Antibody variants against a fluoroquinolone export ATP-binding protein

The target is a fluoroquinolones export ATP-binding protein from Bacillota, and the sequence used here may be a single domain of it. The site is a mostly helical surface with adjoining loops, where leucines and glycines lie among charged side chains.

Target sequence: MLEHAGIIIEEPGYIRSLSGYRNLEYLYRITHKKDPAAIHSIMLKVGLDPQSRKKVCHYSLGMRQRLAIAQATMENQAILILDEPMNGLDKDGVAEMRKFFLEQKGMGKLILLASHNKDDIELLCDEVYEMDHGMLQKVTGD

The binder is an antibody Fv with a heavy chain (HC) and a light chain (LC).

Starting design: VH: QVQLQESGPGLVKPSQTLSLTCSFSGFDSPGSRYGIGWIRQPSGKGLEWLAYIDSSGTTDYNPSLKSRLTISKDTSKNQVSLKITSVTAADTAVYFCARVRYGRLDYWGQGTLVTVSS VL: DIQMTQSTSSLSASVGDRVTITCRASQRTGYNLAWYQQKPGKAVKLLIYYVLLDQSGVPSRFSGSGSGTDYTLTISSLQQEDFATYFCQQWKRPPQTFGQGTKLEIK

The predicted pose of the binder on its target:
Amino acid sequence: MLEHAGIIIEEPGYIRSLSGYRNLEYLYRITHKKDPAAIHSIMLKVGLDPQSRKKVCHYSLGMRQRLAIAQATMENQAILILDEPMNGLDKDGVAEMRKFFLEQKGMGKLILLASHNKDDIELLCDEVYEMDHGMLQKVTGD
Amino acid sequence: QVQLQESGPGLVKPSQTLSLTCSFSGFDSPGSRYGIGWIRQPSGKGLEWLAYIDSSGTTDYNPSLKSRLTISKDTSKNQVSLKITSVTAADTAVYFCARVRYGRLDYWGQGTLVTVSS
Amino acid sequence: DIQMTQSTSSLSASVGDRVTITCRASQRTGYNLAWYQQKPGKAVKLLIYYVLLDQSGVPSRFSGSGSGTDYTLTISSLQQEDFATYFCQQWKRPPQTFGQGTKLEIK
Repeated sequence: MLEHAGIIIEEPGYIRSLSGYRNLEYLYRITHKKDPAAIHSIMLKVGLDPQSRKKVCHYSLGMRQRLAIAQATMENQAILILDEPMNGLDKDGVAEMRKFFLEQKGMGKLILLASHNKDDIELLCDEVYEMDHGMLQKVTGD
Repeated sequence: QVQLQESGPGLVKPSQTLSLTCSFSGFDSPGSRYGIGWIRQPSGKGLEWLAYIDSSGTTDYNPSLKSRLTISKDTSKNQVSLKITSVTAADTAVYFCARVRYGRLDYWGQGTLVTVSS
Repeated sequence: DIQMTQSTSSLSASVGDRVTITCRASQRTGYNLAWYQQKPGKAVKLLIYYVLLDQSGVPSRFSGSGSGTDYTLTISSLQQEDFATYFCQQWKRPPQTFGQGTKLEIK
């Protein structure tokens, strides 16, 4: 029951023969509202070409990760739940996504980040928790 | 349109209580999350953070001044008040209020000068 | 407390110049750093937050960068209206602290 939440825990079941844009449009229109500008804007923000005809079946891991981030954020969700969101991105892609998440944070969104990357934790997180044997403990000092 | 305006007494005698009011508009919608902070700038000196209050009523104070500061919110008006007790000449400064958004101060008032003098 | 140091208190430049203003933190601030512009008789204006994000309505000639403890504000082509005092702010650790300011003057 997480209304208004964007989630990256597992890759969505994309239609492999469609472009990234068409996949996002299809998922967005489940509410029967067409908004090409919103999809265009979010694709550009995650570093995907919204006019590309490249089919998702030909996406690299990094391109599929960017598409998953776009899907999780395209409805302007107030809560983002991100499990290892930088996987599959090269160094430049990581930098672009850090900037994107800072923009989301600056808009006031709640971001729950699961990551093994110390830099992402230090740079992006306000509070840090460690999971140990199914128990959650706050980490002092980050 | 976001606006903030400080008001204060201009002149206060030593040992008295300084009272300041921040009047704001343009972001007071029900359910909005925001904070109001107070900052001061003594003549020829840097900026000093004083206190914070958010839309939920949560407060935070600069620890070095905490015993003398009280920040409060007027429940019926878009106003935040700051009181500083037992003032001295060291409290002479321009006082600003600003909107706090997740740490940053995105809109400031123009400031009001308060002089502490006998 | 984290001390924010702007080692240059005054800087002279001409219209059209590229200008950089620096701020050093005594401890890492991560991305929790902003830049402000202060002019006499005007409200203080937020320019840059999270080290590198532009505040709405700020001209594109302003940009921020930095890592570790060293942060910069860059004005790529100085305009007449950019002559002002600039200061940084951190909020990584309470209390929030500010740099002392760098006054940018007409040469």

Binder residues are always marked HC or LC, and unmarked residues belong to the target. Numbering is sequential along each chain shown. All structures and changes in binding described here come from computation, and none has been measured.

In the starting design, LC Y50, LC L52 and LC L53 of CDR-L2 together cover K99, L102, E103 and K105. In CDR-L1, LC Y31 lies against L102 and L123, while LC R28 forms a salt bridge with E122. CDR-H3 meets the end of a helix, with HC R104 at G106 and HC Y102 at G108. Each trial makes one mutation in the incumbent, the best design so far, and is judged against it.

Trial 1. LC Y50I, in CDR-L2, makes the antibody far less likely to bind, by the model. The tyrosine rests on L102 and K105, whereas the isoleucine variant cannot be placed reliably on the target. A broad ring probably covers the leucine and the lysine's hydrocarbon stem in a way that a shorter, branched side chain cannot. The starting design remains the incumbent.

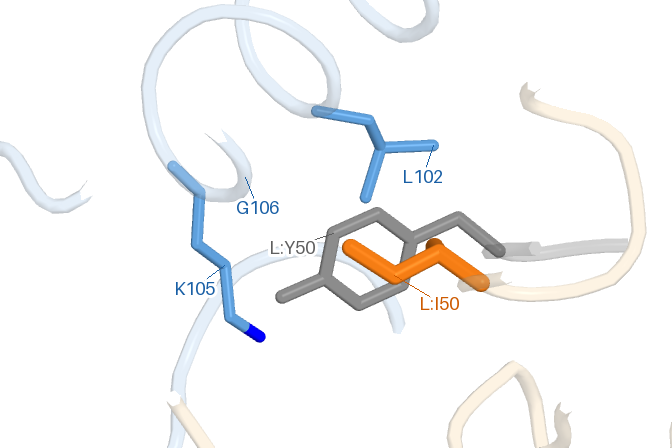
LC Y50I is shown near L102, K105 and G106, with the old side chain in gray, the new one in orange and target residues in blue. Only one of the repeated predictions is pictured each time, with dashes for its possible hydrogen bonds; the text goes by what most predictions agree on, which may be fewer bonds.

Trial 2. With LC L53A, also in CDR-L2, the model finds binding much less likely. The leucine sits against K99, L102 and E103, on neighbouring turns of a helix, and with alanine no dependable complex emerges. A methyl group is presumably too small to fill that space, and the leucine stays.

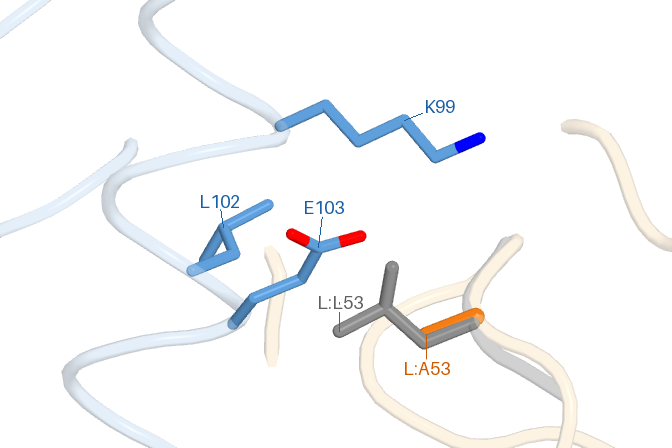
LC L53A is shown beside K99, L102 and E103, with the variant laid onto the earlier design's pose.

Trial 3. HC Y102E, in CDR-H3, gives a design that is more likely to bind, by the model, and it becomes the incumbent. Both side chains lie against G108, so the contacts do not explain the gain. One possibility is that an acidic group suits a partly exposed position near K105, although no salt bridge is seen.

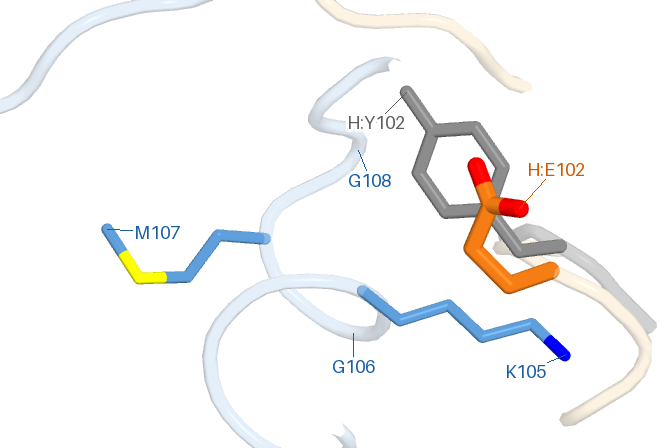
HC Y102E is shown with K105, G106, M107 and G108.

Trial 4. LC Y31E, in CDR-L1, sharply lowers the modelled likelihood of binding. In the incumbent, the tyrosine covers L102, L123 and L124, but the variant has no well-defined position on the target. Glutamate likely fails because it removes the ring and brings a charge to a hydrophobic patch. The mutation is dropped.

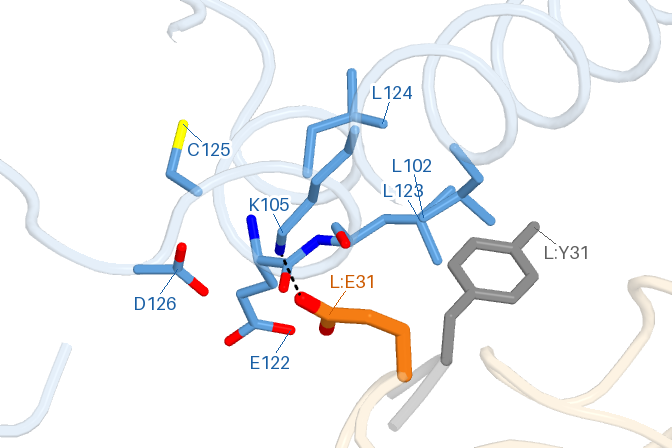
LC Y31E is shown with L102, K105 and the stretch from E122 to D126.

Trial 5. After HC R104Y, in CDR-H3, the design is predicted to be far less likely to bind. The arginine lies against G106 and hydrogen-bonds to its backbone, and with tyrosine the model cannot settle on a complex. Backbone carbonyls at the end of a helix are good partners for arginine's charged tip, an arrangement that a rigid, neutral ring probably cannot reproduce. The arginine is retained.

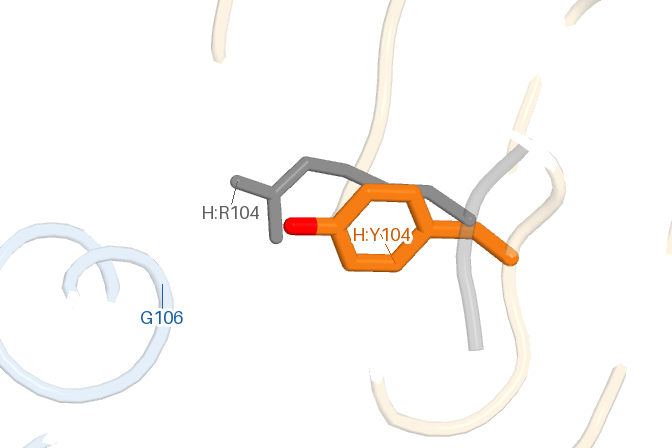
HC R104Y is shown next to G106.

Trial 6. The model rates LC G30R, in CDR-L1, as more likely to bind. Glycine only grazes L123, while arginine reaches across to lie against E122. Elsewhere, LC L52 gains contact with L102, and LC Y31 loses its contacts with L102 and L124. A long, positive side chain plausibly suits this acidic edge of the site, though the surrounding shifts may also matter. The incumbent now carries HC Y102E and LC G30R.

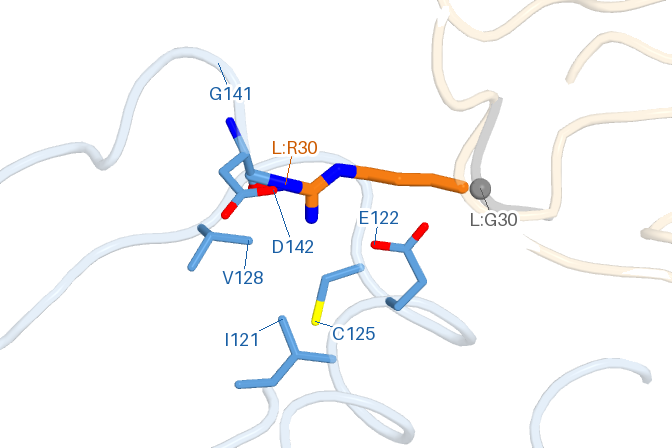
LC G30R is shown near I121, E122 and D142, with the old binder laid onto the new pose.

Trial 7. HC R101T, in CDR-H3, leaves the predicted likelihood of binding about the same. Arginine only brushes G106 and M107, and threonine is similarly marginal at G106, which suggests that neither contributes much to the interface. The mutation is not carried forward.

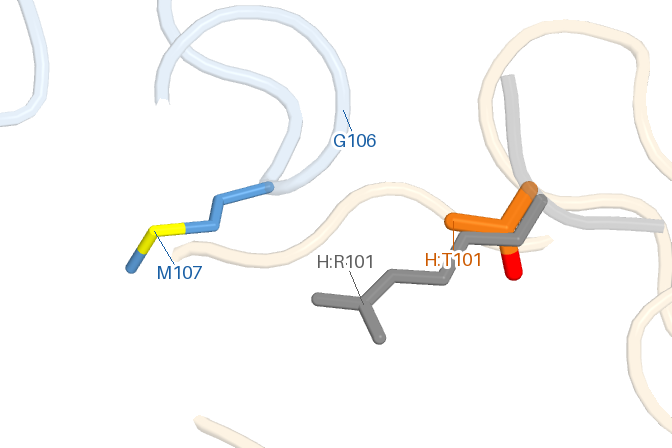
HC R101T is shown with G106 and M107.

Trial 8. With LC L53E, binding becomes far less likely, by the model. Leucine's fit against K99, L102 and E103 gives way to a complex too uncertain to interpret. Glutamate could in principle pair with K99, but a negative charge beside L102 and E103 probably costs more than that would return. The incumbent stands.

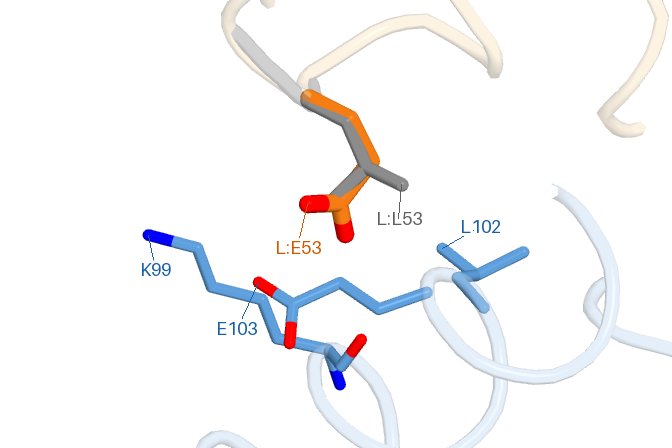
LC L53E is shown against K99, L102 and E103, with the variant superimposed on the earlier design's pose.

Trial 9. HC R104T is much less likely to bind, according to the model, and is set aside. No reliable arrangement replaces the one in which arginine hydrogen-bonds to the G106 backbone. Threonine can donate a hydrogen bond but is probably too short to reach. Taken with the tyrosine result, this suggests that neither a hydroxyl nor bulk substitutes for a long, flexible, positive side chain.

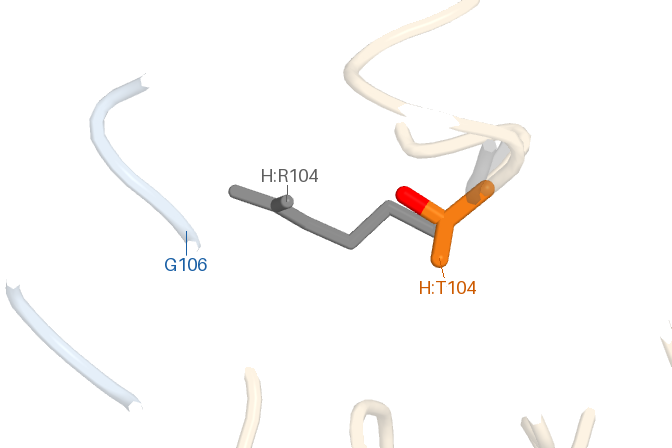
HC R104T is shown near G106, with the variant placed on the earlier design's pose.

Trial 10. LC Y49F, in the framework just before CDR-L2, lowers the predicted chance of binding. Both rings make only glancing contact with G106, so the target contacts offer no explanation. The lost hydroxyl may help to organize the neighbouring antibody loops. The incumbent keeps its tyrosine.

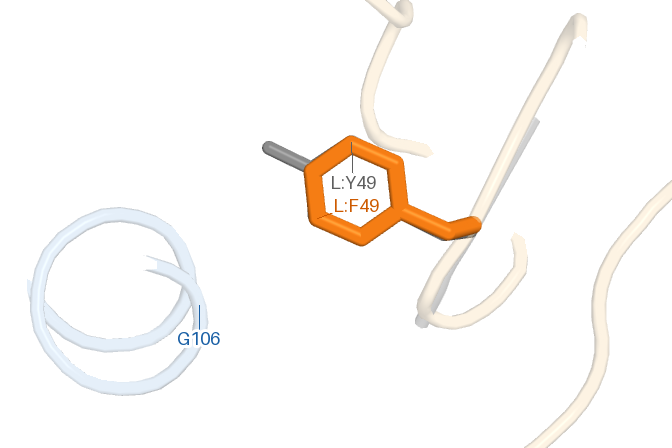
LC Y49F is shown beside G106.

Trial 11. HC E102L makes the design less likely to bind, by the model. Glutamate in the incumbent touches G106 and G108, while leucine keeps only G106. Loss of G108 may contribute, but tyrosine touched G108 and also ranked below glutamate. A preference for a polar, acidic side chain would fit both comparisons, and the glutamate stays.

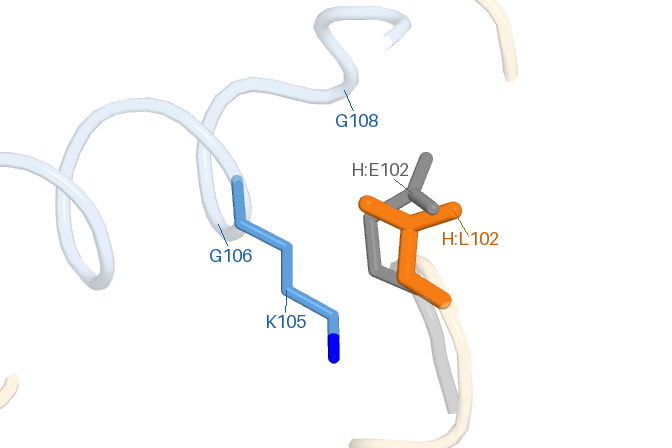
HC E102L is shown with K105, G106 and G108.

Trial 12. For LC L53V, the model makes binding less likely. Valine holds on to L102 and E103 but no longer reaches K99, which forms a salt bridge with LC D54 instead. LC R30 also stops packing against E122. Valine seems to preserve part of leucine's hydrophobic fit, and the new salt bridge apparently does not make up the difference. The incumbent is unchanged.

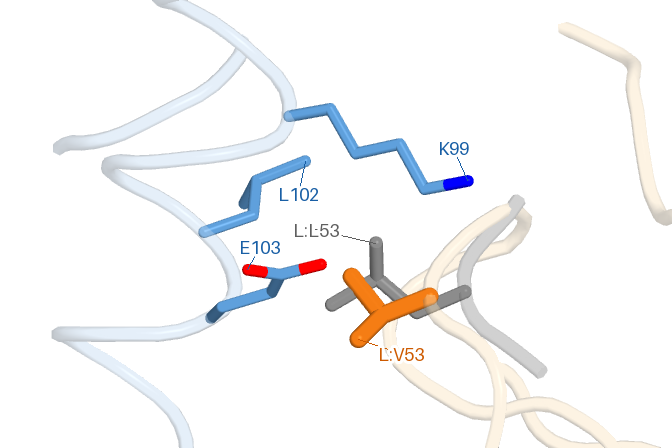
LC L53V is shown with K99, L102 and E103.

Trial 13. LC L53R brings a large fall in the predicted likelihood of binding and is not kept. Where leucine nestles against K99, L102 and E103, arginine leaves the model without a trustworthy complex. It might have paired with E103, but it is probably too long and may be repelled by K99. Either charge thus fares poorly at this position.

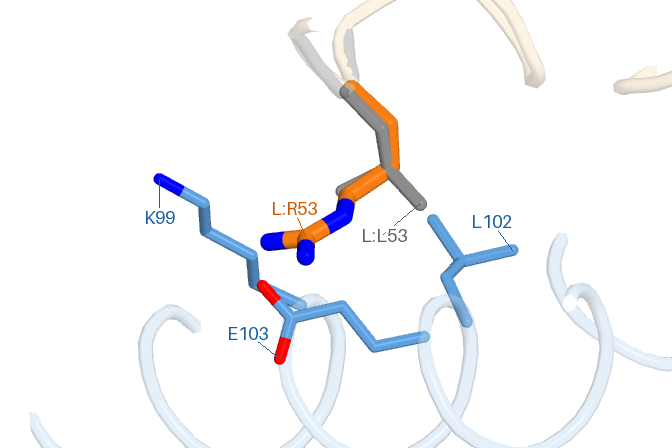
LC L53R is shown by K99, L102 and E103, with the variant overlaid on the earlier design's pose.

Trial 14. LC K92R, in CDR-L3, makes the antibody far more likely to bind, by the model. Lysine has no consistent contact with the target, whereas arginine hydrogen-bonds to the backbone of D126. LC R30 loses its packing against E122, although the two are joined by a salt bridge in the new complex. Since the charge is unchanged, the gain probably comes from arginine's longer reach and broader array of hydrogen-bond donors. This variant becomes the incumbent.

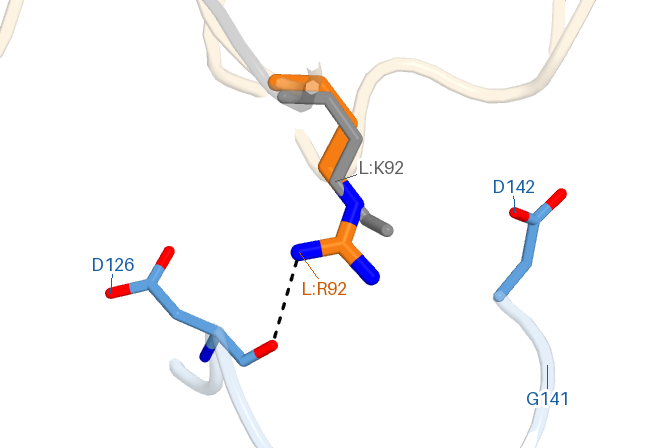
LC K92R is shown with D126, G141 and D142.

The best design overall combines HC Y102E, LC G30R and LC K92R. By the model, it is far more likely to bind than the starting design, and its interface is predicted with confidence.

Final design: VH: QVQLQESGPGLVKPSQTLSLTCSFSGFDSPGSRYGIGWIRQPSGKGLEWLAYIDSSGTTDYNPSLKSRLTISKDTSKNQVSLKITSVTAADTAVYFCARVREGRLDYWGQGTLVTVSS VL: DIQMTQSTSSLSASVGDRVTITCRASQRTRYNLAWYQQKPGKAVKLLIYYVLLDQSGVPSRFSGSGSGTDYTLTISSLQQEDFATYFCQQWRRPPQTFGQGTKLEIK

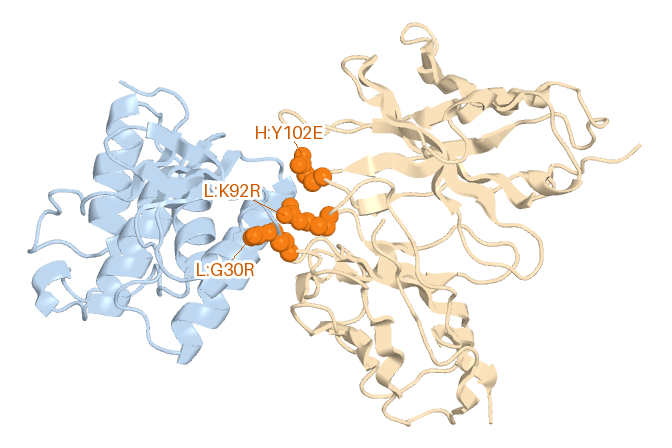
The whole final complex is shown with the target in pale blue, the binder in pale orange and the side chains that differ from the start as orange spheres.

The predictions favor a binder that covers the target's leucines with aromatic and hydrophobic side chains. Tyrosine suits LC 50, over L102, K105 and G106. It also suits LC 31, which in the final complex lies on E122 and L123 and hydrogen-bonds to R98. Leucine is preferred at LC 53, against K99, L102 and E103, with LC L52 packing alongside it.

Around that centre, the predictions favor long polar side chains: arginine at HC 104 for the G106 backbone, arginine at LC 92 for the D126 backbone, arginine at LC 30 for E122 and the I121 backbone, and glutamate at HC 102 beside G106 and G108. The final model also pairs LC R28 with E122, LC N32 with D126 and LC R93 with D142, though no trial tests these positions.

The changes to avoid, by the model, are shrinking or charging LC 53, trading the ring for isoleucine at LC 50 or glutamate at LC 31, and replacing HC R104 with tyrosine or threonine. Tyrosine or leucine at HC 102 and loss of the hydroxyl at LC 49 are also disfavored, while HC 101 accepts threonine with little predicted effect.